Client: How can an antibody grip a surface where greasy side chains lie among acidic groups and exposed backbone, so that covering the former risks stranding the latter without water or a partner? The target is a RidA family protein from Actinomycetes.

Target sequence: MTLPFSTYRRAGNLVFLSGDVGFDKNGELVAGGLAAETTQTLANIDTKLQDLGLGLADVVSLTCYVTDITDKATMDGAYLEAFQGLPLPTRTTIEVSALPAGLSLEITAVAFDTGR

Starting antibody Fv: VH: EVQLVESGGGLVQPGRSLRLSCAASGFTFESQLMHWVRQAPGKGLEWVSGINHKGNVTDYADSVKGRFTISRDNAKNSLYLQMNSLRAEDTALYYCAKLLLFTYWGGNSSAYWGQGTLVTVSS VL: DIQMTQSPSSLSASVGDRVTITCRASQSIYDGLNWFQHKPGKAPKLLIYGASSLKSGVPSRFSGSGSGTDFTLTISSLQPEDFATYYCQQSDWTIIYTFGQGTKLEIK

Predicted starting complex, target first:
Amino acid sequence: MTLPFSTYRRAGNLVFLSGDVGFDKNGELVAGGLAAETTQTLANIDTKLQDLGLGLADVVSLTCYVTDITDKATMDGAYLEAFQGLPLPTRTTIEVSALPAGLSLEITAVAFDTGR
Amino acid sequence: EVQLVESGGGLVQPGRSLRLSCAASGFTFESQLMHWVRQAPGKGLEWVSGINHKGNVTDYADSVKGRFTISRDNAKNSLYLQMNSLRAEDTALYYCAKLLLFTYWGGNSSAYWGQGTLVTVSS
Amino acid sequence: DIQMTQSPSSLSASVGDRVTITCRASQSIYDGLNWFQHKPGKAPKLLIYGASSLKSGVPSRFSGSGSGTDFTLTISSLQPEDFATYYCQQSDWTIIYTFGQGTKLEIK
């Protein structure tokens, strides 16, 4: 598999992650609509961060791309559940005309590495 | 077991309409991109149309754009193709398919095809 | 739109032969190319995905290579069951999918 971009890049203490989507470990989109897709997308981000010794608590900024902004409340519910007990990042949500492969949601994250 | 069962084919005159249906079972239909693919007599496979999991993003081959409409009903695990203004060159075996999605998050290796439903457009 | 061109259009070969089928994309599709086998009266069967990954249950005599615009399917030693039509297929980063015109592999 050849990618024309990095999975992550460090700039000082900041970690910039490529966007993620609601695919499970087998590359299949999770069932359950935008709520399940949001949960899985954030879990995938958390997994990438754990490989770097970080987690969702270290996320300082999210940008959420959706193809249907009228469904934002559904995403918000799953997002808040995933961050329960954690500091909330900054967040921007944008409706886009299309995402790769006809997907409904993509989230990109910036994390802060305290240098532990 | 995954099954995709097409129906609605038949013999029709040019300019008329047909609606194809595809009943899906054995997988989580509501989370999958779905496609129609056709094969005209003596010809190769031709992608006709695709639809995303929610049904709100669709696209079509140029040869059918404006005449065919893909849709889905996730509650019924069903995929549809409304074919209007049919032409002789639309004569083909029409397959319902779940095709591979290759992305940087990972490709899936699952492709499922029905057995096809024959559409013949002839005077 | 991406055009997929297969070569050759048809091929005659004997059991035991090594055959190579090529597919060219009109623009880079990275590794986004799949190979299908299609026999009359059967649904198409996935052989290779992501240019070079062998589908589970497909014999190891099938292999795929290439990236970008030029791709190759190789069958290292033909068996009687391998006589079929072979298609390359690309998936767009949208929902548009394109097939090559096919390569018919016939017994000599």
């Amino acid at each position: 598999m050849t990618l024309p971009f990095s999975t992550y890049r460090r700039a000082g203490n900041l970690v910039f992650l490529s966007g993620d989507v609601g695919f499970d470990k087998n590359g299949e989109l999770v069932a359950g609509g935008l709520a399940a897709e949001t949960t899985q997308t954030l879990a995938n981000i958390d997994t990438k961060l754990q490989d770097l010794g970080l987690g969702l608590a270290d996320v300082v900024s999210l940008t959420c791309y959706v193809t249907d902004i009228t469904d934002k409340a559904t995403m918000d519910g799953a997002y808040l559940e995933a961050f329960q007990g954690l500091p909330l990042p900054t967040r921007t949500t944008i409706e886009v005309s299309a995402l790769p492969a006809g997907l409904s949601l993509e989230i990109t994250a910036v994390a802060f590495d305290t240098g532990r | 077991e995954v099954q995709l069962v097409e129906s609605g084919g038949g013999l029709v005159q040019p300019g008329r309409s047909l609606r194809l249906s595809c009943a899906a079972s054995g997988f989580t239909f509501e989370s999958q991109l779905m496609h129609w693919v056709r094969q005209a007599p003596g010809k190769g496979l031709e992608w006709v149309s695709g639809i995303n999991h929610k049904g709100n993003v669709t696209d079509y081959a140029d040869s059918v754009k404006g005449r065919f409409t893909i849709s889905r009903d996730n509650a019924k695990n069903s995929l549809y193709l409304q074919m209007n203004s049919l032409r002789a060159e639309d004569t083909a075996l029409y397959y319902c398919a779940k095709l591979l999605l290759f992305t940087y998050w990972g490709g899936n290796s699952s492709a499922y095809w029905g057995q096809g439903t024959l559409v013949t457009v002839s005077s | 739109d991406i055009q997929m061109t297969q070569s050759p259009s048809s091929l005659s070969a004997s059991v035991g032969d090594r055959v190579t089928i090529t597919c060219r994309a009109s623009q880079s599709i990275y590794d986004g190319l799949n190979w299908f086998q299609h026999k009359p009266g059967k649904a198409p069967k996935l052989l290779i995905y992501g240019a070079s990954s062998l589908k589970s249950g497909v014999p190891s005599r099938f292999s795929g290579s290439g990236s970008g615009t030029d791709f190759t399917l190789t069958i290292s030693s033909l068996q009687p069951e391998d006589f079929a039509t072979y298609y390359c297929q690309q998936s767009d980063w949208t929902i548009i999918y394109t097939f090559g015109q096919g390569t018919k592999l016939e017994i000599k």

Consultant: It has to match both shape and polarity. The structures and binding changes here are computed for each variant, not measured. Numbering runs sequentially along each chain. Binder residues are marked heavy or light, and unmarked residues are the target's.

Client: Heavy H53 rests on L29 and L103 and hydrogen-bonds to E37 and S104. Heavy Y104 covers L3 and F5 and bonds to the G19 backbone, while heavy N108 grazes N26, G27 and E28. Does heavy H53N + Y104E + N108Y bind more tightly or more loosely than the start?

Consultant: Far more loosely, by prediction, so the start remains the working design. No reliable pose emerges to show which edit is responsible.

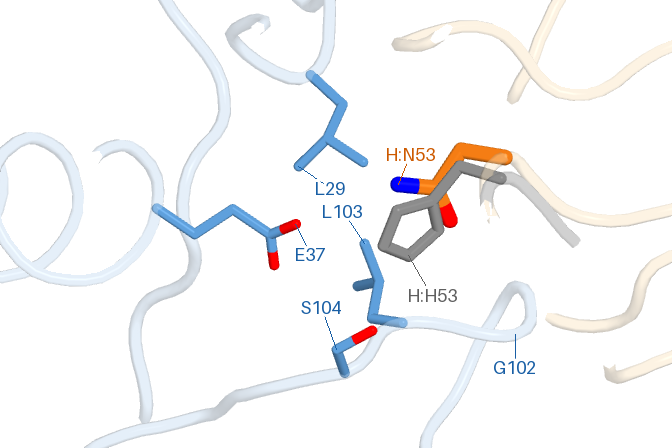
Heavy H53N near L29, E37, L103 and S104, with the old side chain gray, the new one orange and target residues blue. These views use one predicted model apiece and draw its polar contacts as dashes; a bond that most other predictions lack is treated as absent in the text.

Client: Heavy W105 bonds to the G19 backbone and touches D20, V21, F23, P100 and L103. Heavy G106 skims M1, F23 and G27, and light T94 skims A101. Claim: heavy W105F + heavy G106L + light T94W binds better. Agree or disagree?

Consultant: Disagree; it is predicted to bind worse. Light W94 reaches A98 and heavy L33 settles on A101, but heavy F105 keeps only V21 and F23. Losing the indole's breadth and hydrogen bond plausibly hurts, though that edit is not isolated.

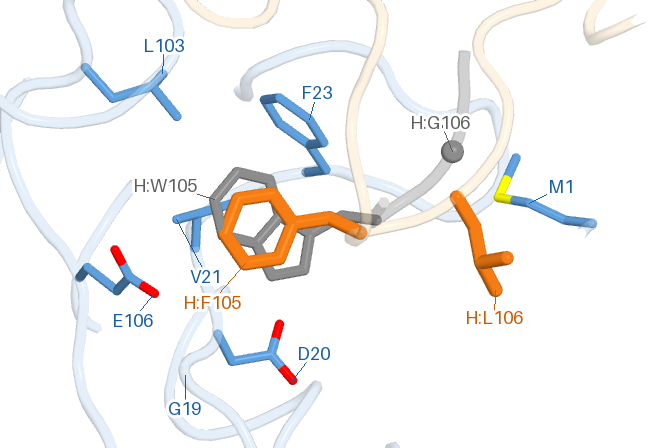
Heavy W105F + G106L with G19, D20, V21, F23 and L103.

Client: Heavy L33 only brushes A101. Is it true that heavy L33F leaves binding unaffected?

Consultant: No, predicted binding drops sharply, with no dependable pose. The rigid ring may be hard to accommodate in these surroundings.

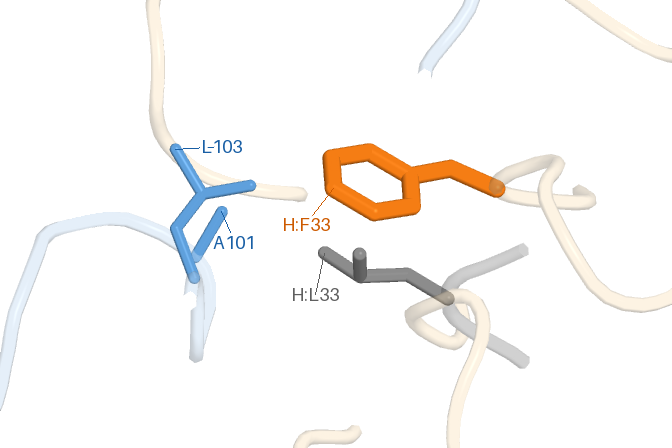
Heavy L33F beside A101 and L103.

Client: Heavy L100 has no lasting target contact. What's the outcome of heavy L100P?

Consultant: A predicted improvement, and it joins the working design. The proline makes no steady contact either, and heavy K98 loses its salt bridge to E28, so contacts don't explain the gain. Proline may restrict CDR-H3 to a useful shape.

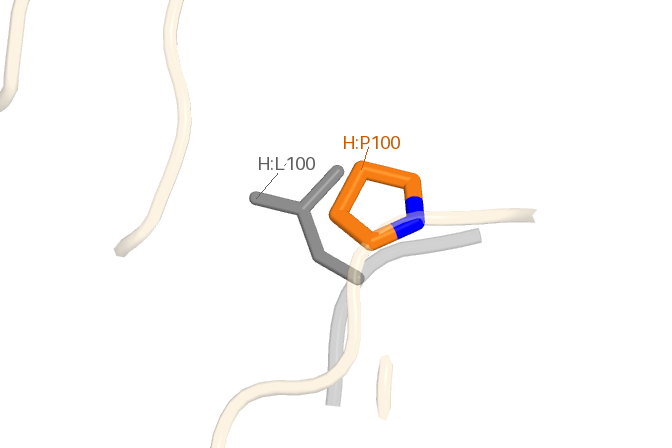
Heavy L100P, with no target residue near enough to draw.

Client: Light W93 lies against M1 and P100 and shares a backbone hydrogen bond with A101. Heavy L33 and heavy H53 keep their original contacts. How does binding shift, if at all, with heavy L33F + heavy H53N + light W93V?

Consultant: It shifts far downward in the prediction. The antibody cannot be placed with confidence, leaving the cause unclear.

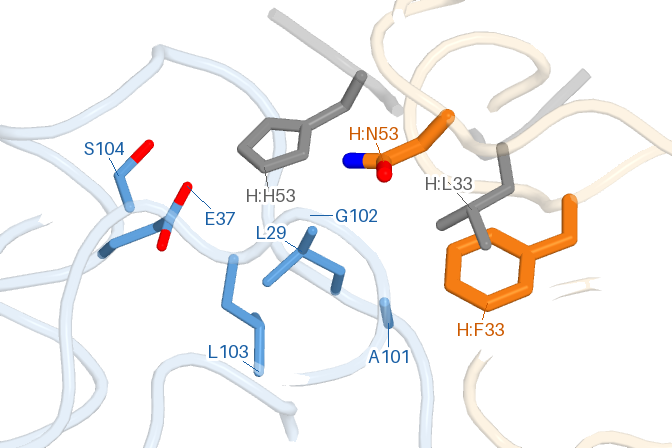
Heavy H53N + L33F among L29, E37, A101, L103 and S104.

Client: Heavy S31 hydrogen-bonds to the L29 backbone. Does heavy S31Y bind more tightly or more loosely than the working design?

Consultant: Much more loosely, as modelled, and without a trustworthy pose. Serine's hydroxyl sits close to its own backbone; tyrosine probably needs too much room to substitute.

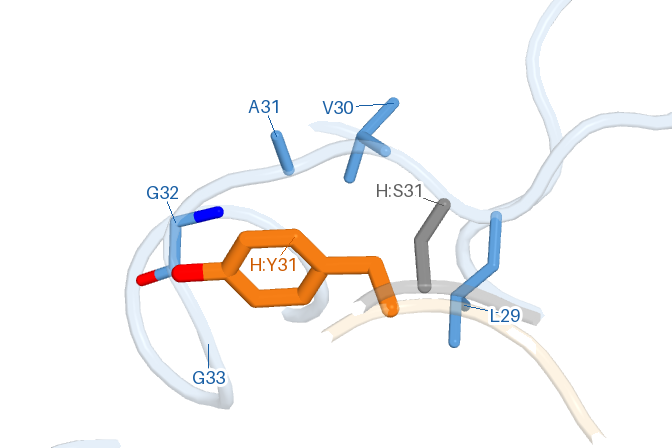
Heavy S31Y along the target stretch from L29 to G33.

Client: Heavy K54 forms salt bridges with D68 and D71 and touches S104. Heavy L33 brushes A101, and heavy Y104 covers L3 and F5. Would you agree that heavy L33D + K54M + Y104F is a better binder?

Consultant: No, it is predicted to be far worse. Heavy F104 keeps both contacts, but heavy M54 retains only S104, and heavy T103 leaves F23. Heavy D33 grazes A101 and G102, which offer no countercharge. That charge or the lost bridges could contribute.

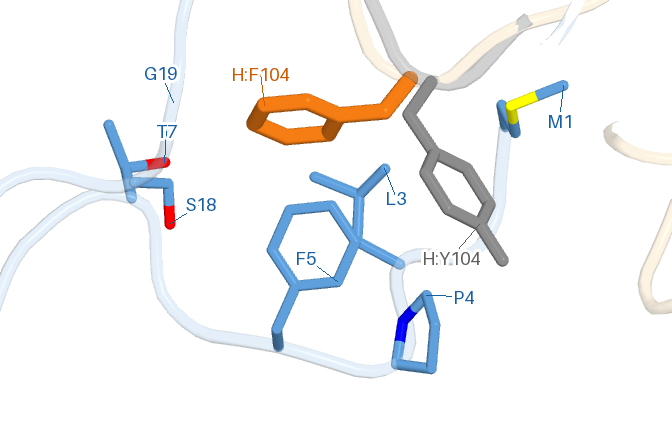
Heavy Y104F near L3, P4, F5 and G19.

Client: With heavy P100 in place, heavy L33 still just brushes A101. Does heavy L33F alone leave binding unaffected here?

Consultant: No, computed binding falls steeply. The ring rests on A101, but heavy H53 loses its bonds to E37 and S104, and heavy N52 its packing on G102, although heavy K54 gains a bond to S104. The ring seems to disturb this version of CDR-H2.

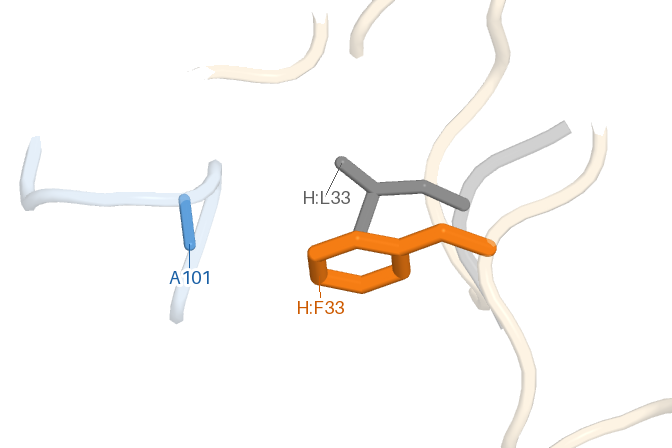
Heavy L33F next to A101.

Client: Heavy H53 still holds L29, L103, E37 and S104; heavy K54 holds D68, D71 and S104; light W93 holds M1, P100 and A101. What comes of heavy H53N + heavy K54L + light W93V?

Consultant: An improvement in predicted binding, so all three carry forward. Heavy N53 keeps L29 and bonds to the V30 backbone, heavy L54 lies on G33, and light V93 retains P100 and the A101 bond. Heavy V57 gains G102 and heavy G107 a backbone bond with G27, while heavy W105 leaves L103. Smaller side chains may let the loops reseat. The lysine's salt bridges appear dispensable here, but no single edit earns the credit.

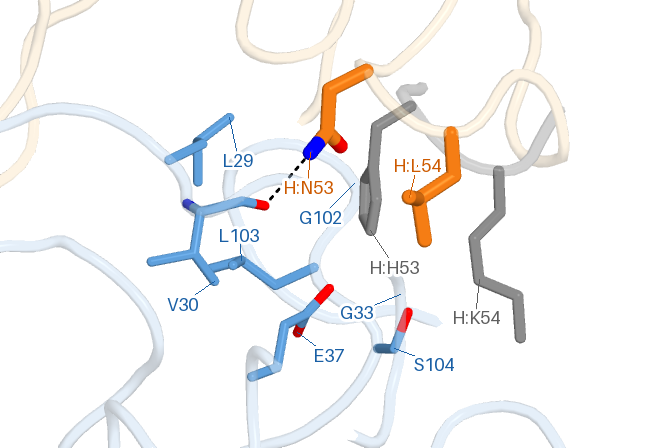
Heavy H53N + K54L with L29, V30, G33, E37 and S104.

Client: Now heavy L54 touches G33, heavy G107 bonds to G27, and light T94 skims A101. Which way, if any, does heavy L54W + heavy G107A + light T94Y move binding?

Consultant: Strongly downward, the prediction says, and no pose is convincing. Every edit adds bulk, so crowding is possible, but I cannot locate it.

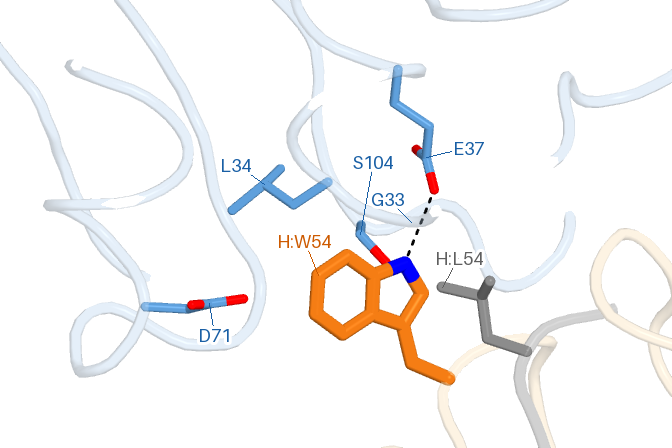
Heavy L54W near G33, L34, E37, D71 and S104.

Client: Heavy L33 now rests on A101, heavy T103 on F23, and heavy G107 has its G27 bond. Is heavy L33M + T103V + G107A tighter or looser?

Consultant: Looser, by prediction. Heavy M33 keeps A101, and heavy V103 touches both F23 and A101, but heavy A107 loses G27 and CDR-H2 exchanges several contacts. Glycine may permit a backbone turn that alanine resists.

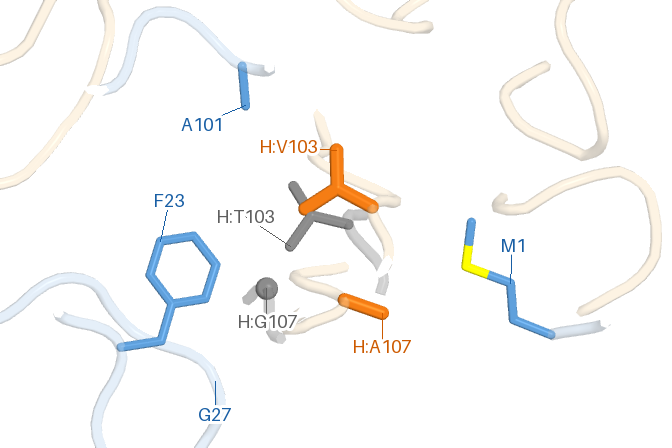
Heavy T103V + G107A with M1, F23, G27 and A101.

Client: Take that same leucine on A101. Claim: heavy L33W binds better. Agree or disagree?

Consultant: Disagree; expected binding is far worse, with no credible pose. The double ring is probably too large for the space available.

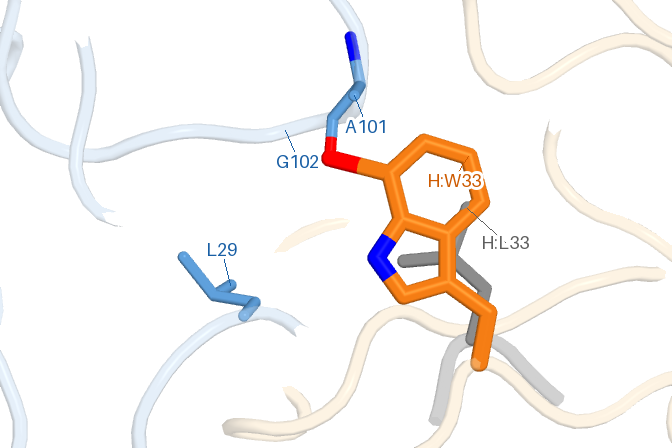
Heavy L33W beside L29, A101 and G102.

Client: Heavy L54 touches G33, heavy Y104 covers L3 and F5, and light Y30 lies on P4. Is binding unaffected by heavy L54E + heavy Y104R + light Y30I?

Consultant: Yes, essentially unaffected in the prediction, so the working design stands. Those contacts all survive. Heavy E54 adds packing and a backbone bond at G32, heavy R104 bonds to the G19 backbone and forms a salt bridge with E106, and light T94 gains a backbone bond with A101. The new polar contacts may only repay the cost of shedding water.

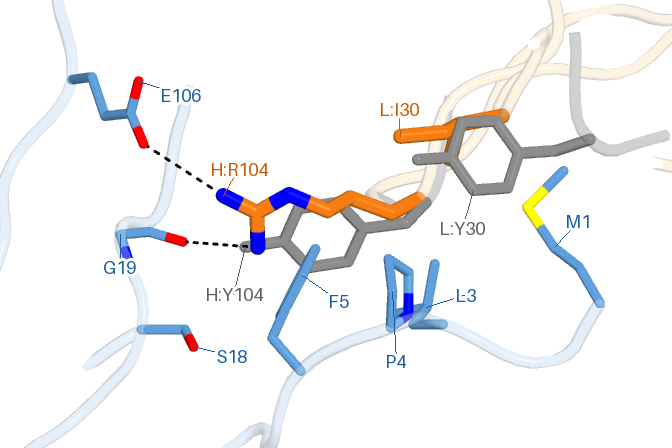
Heavy Y104R + light Y30I among L3, P4, F5, G19 and E106.

Client: Heavy G107 bonds to G27, light Y30 lies on P4, and light V93 touches P100 while bonding to A101. What's the outcome of heavy G107R + light Y30H + light V93S?

Consultant: A reduction in modelled binding. The G27 bond disappears, light H30 scarcely reaches P4, and light S93 keeps A101 but loses P100. CDR-H2 contacts also rearrange. Poorer cover of the two prolines or the loss of glycine could explain it.

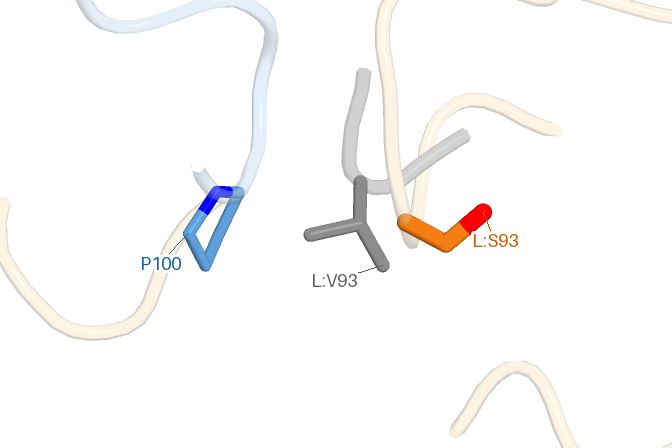
Light V93S beside P100.

Client: Heavy S31 bonds to the L29 backbone, heavy T103 touches F23, and light I95 touches A101. How does binding shift, if at all, with heavy S31R + heavy T103I + light I95Y?

Consultant: Far downward, as computed. Yet heavy R31 forms salt bridges with D24 and E28, heavy I103 keeps F23, and light Y95 bonds to the L99 backbone. The L29 bond is gone, as is the bond from light V93 to A101, so the larger side chains may prevent a close approach.

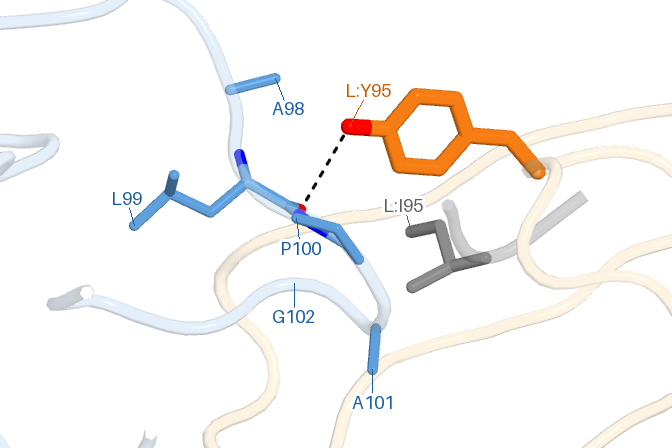
Light I95Y along the target stretch from A98 to G102.

Client: Heavy T58 makes no persistent target contact. Does heavy T58A bind more tightly or more loosely?

Consultant: Neither; it is predicted to bind about as well, and is not adopted. Alanine makes no steady contact either, suggesting this side chain matters little here.

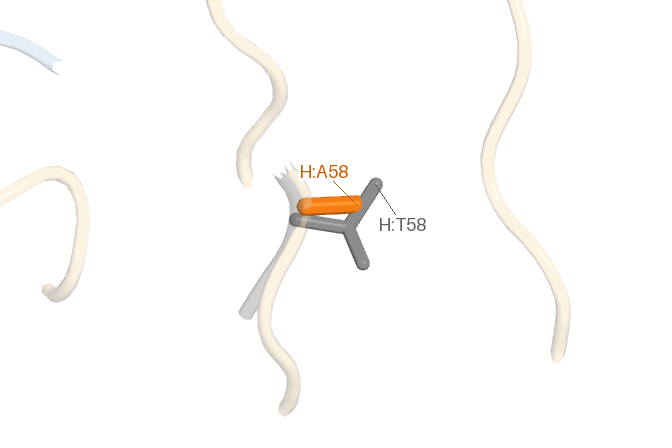
Heavy T58A, with no target residue within drawing range.

Client: Heavy L33 rests on A101, while heavy T58 and light Y97 lack steady target contacts. Claim: heavy L33F + heavy T58A + light Y97R binds better. Agree or disagree?

Consultant: Agree, it is predicted to bind better, and all three edits are kept. Heavy F33 lies on G102 and L103, light R97 grazes A101, and heavy A58 stays out of contact. Heavy N52 gains a bond to S104, heavy N53 one to E37, and heavy S31 meets A31. Against that, heavy S31 and heavy Q32 lose their bonds to L29 and E28, and heavy N52 its packing on G102.

The remodelled CDR-H2 or the replacement of light Y97 may let the ring seat differently. Heavy T58A is neutral alone, but the contributions within this combination are not separated.

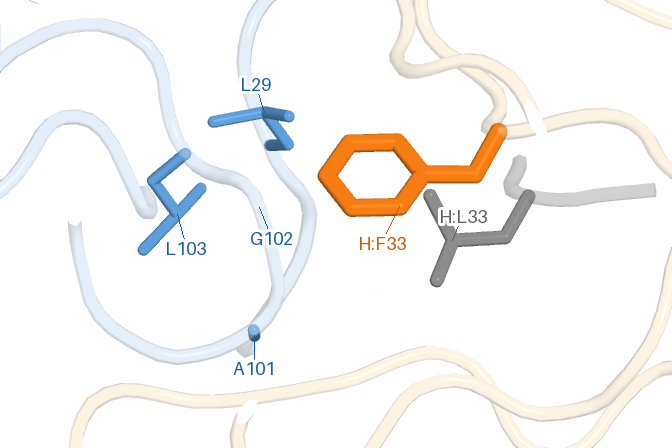
Heavy L33F with L29, A101, G102 and L103.

Client: Which design is best overall?

Consultant: This working design, which has a confidently modelled interface and is predicted to bind far better than the start. It carries heavy L33F + H53N + K54L + T58A + L100P and light W93V + Y97R.

Final sequence: VH: EVQLVESGGGLVQPGRSLRLSCAASGFTFESQFMHWVRQAPGKGLEWVSGINNLGNVADYADSVKGRFTISRDNAKNSLYLQMNSLRAEDTALYYCAKLPLFTYWGGNSSAYWGQGTLVTVSS VL: DIQMTQSPSSLSASVGDRVTITCRASQSIYDGLNWFQHKPGKAPKLLIYGASSLKSGVPSRFSGSGSGTDFTLTISSLQPEDFATYYCQQSDVTIIRTFGQGTKLEIK

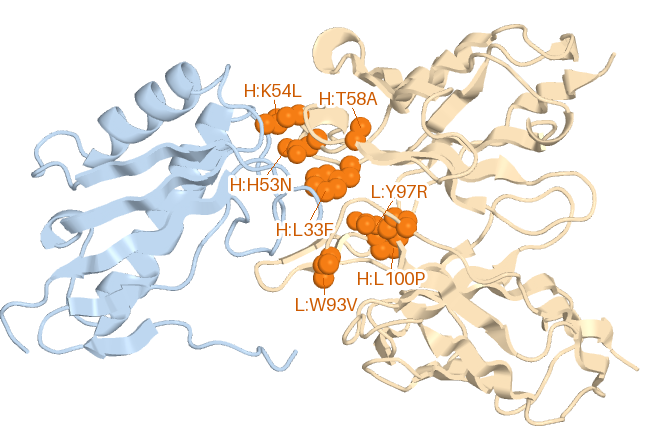
The whole final complex, with the target pale blue, the binder pale orange and side chains that differ from the start as orange spheres.

Client: So what does this target want from a binder?

Consultant: The predictions favor nonpolar cover interspersed with hydrogen bonds, often to target backbone. In CDR-H3, that means a broad indole at heavy W105 over G19, V21, F23, P100 and L103, heavy T103 against F23, and a flexible heavy G107 pairing with G27. Heavy 104 should cover L3 and F5, as tyrosine does and arginine can, while heavy P100 seems to help indirectly.

Elsewhere they favor compact polar groups at heavy N52 and heavy N53 for G102, S104 and E37, an aliphatic heavy L54 on G33 and L34, and light V93 with its backbone bonded to A101. Phenylalanine at heavy 33 is favored only in the final combination.

They disfavor bulk at heavy 31 and tryptophan at heavy 33 and, on evidence from combined edits only, replacing heavy W105 or heavy G107. Extra salt bridges bring no assured gain in predicted binding, and an edit that fails in one setting can be worth revisiting once its neighbors change.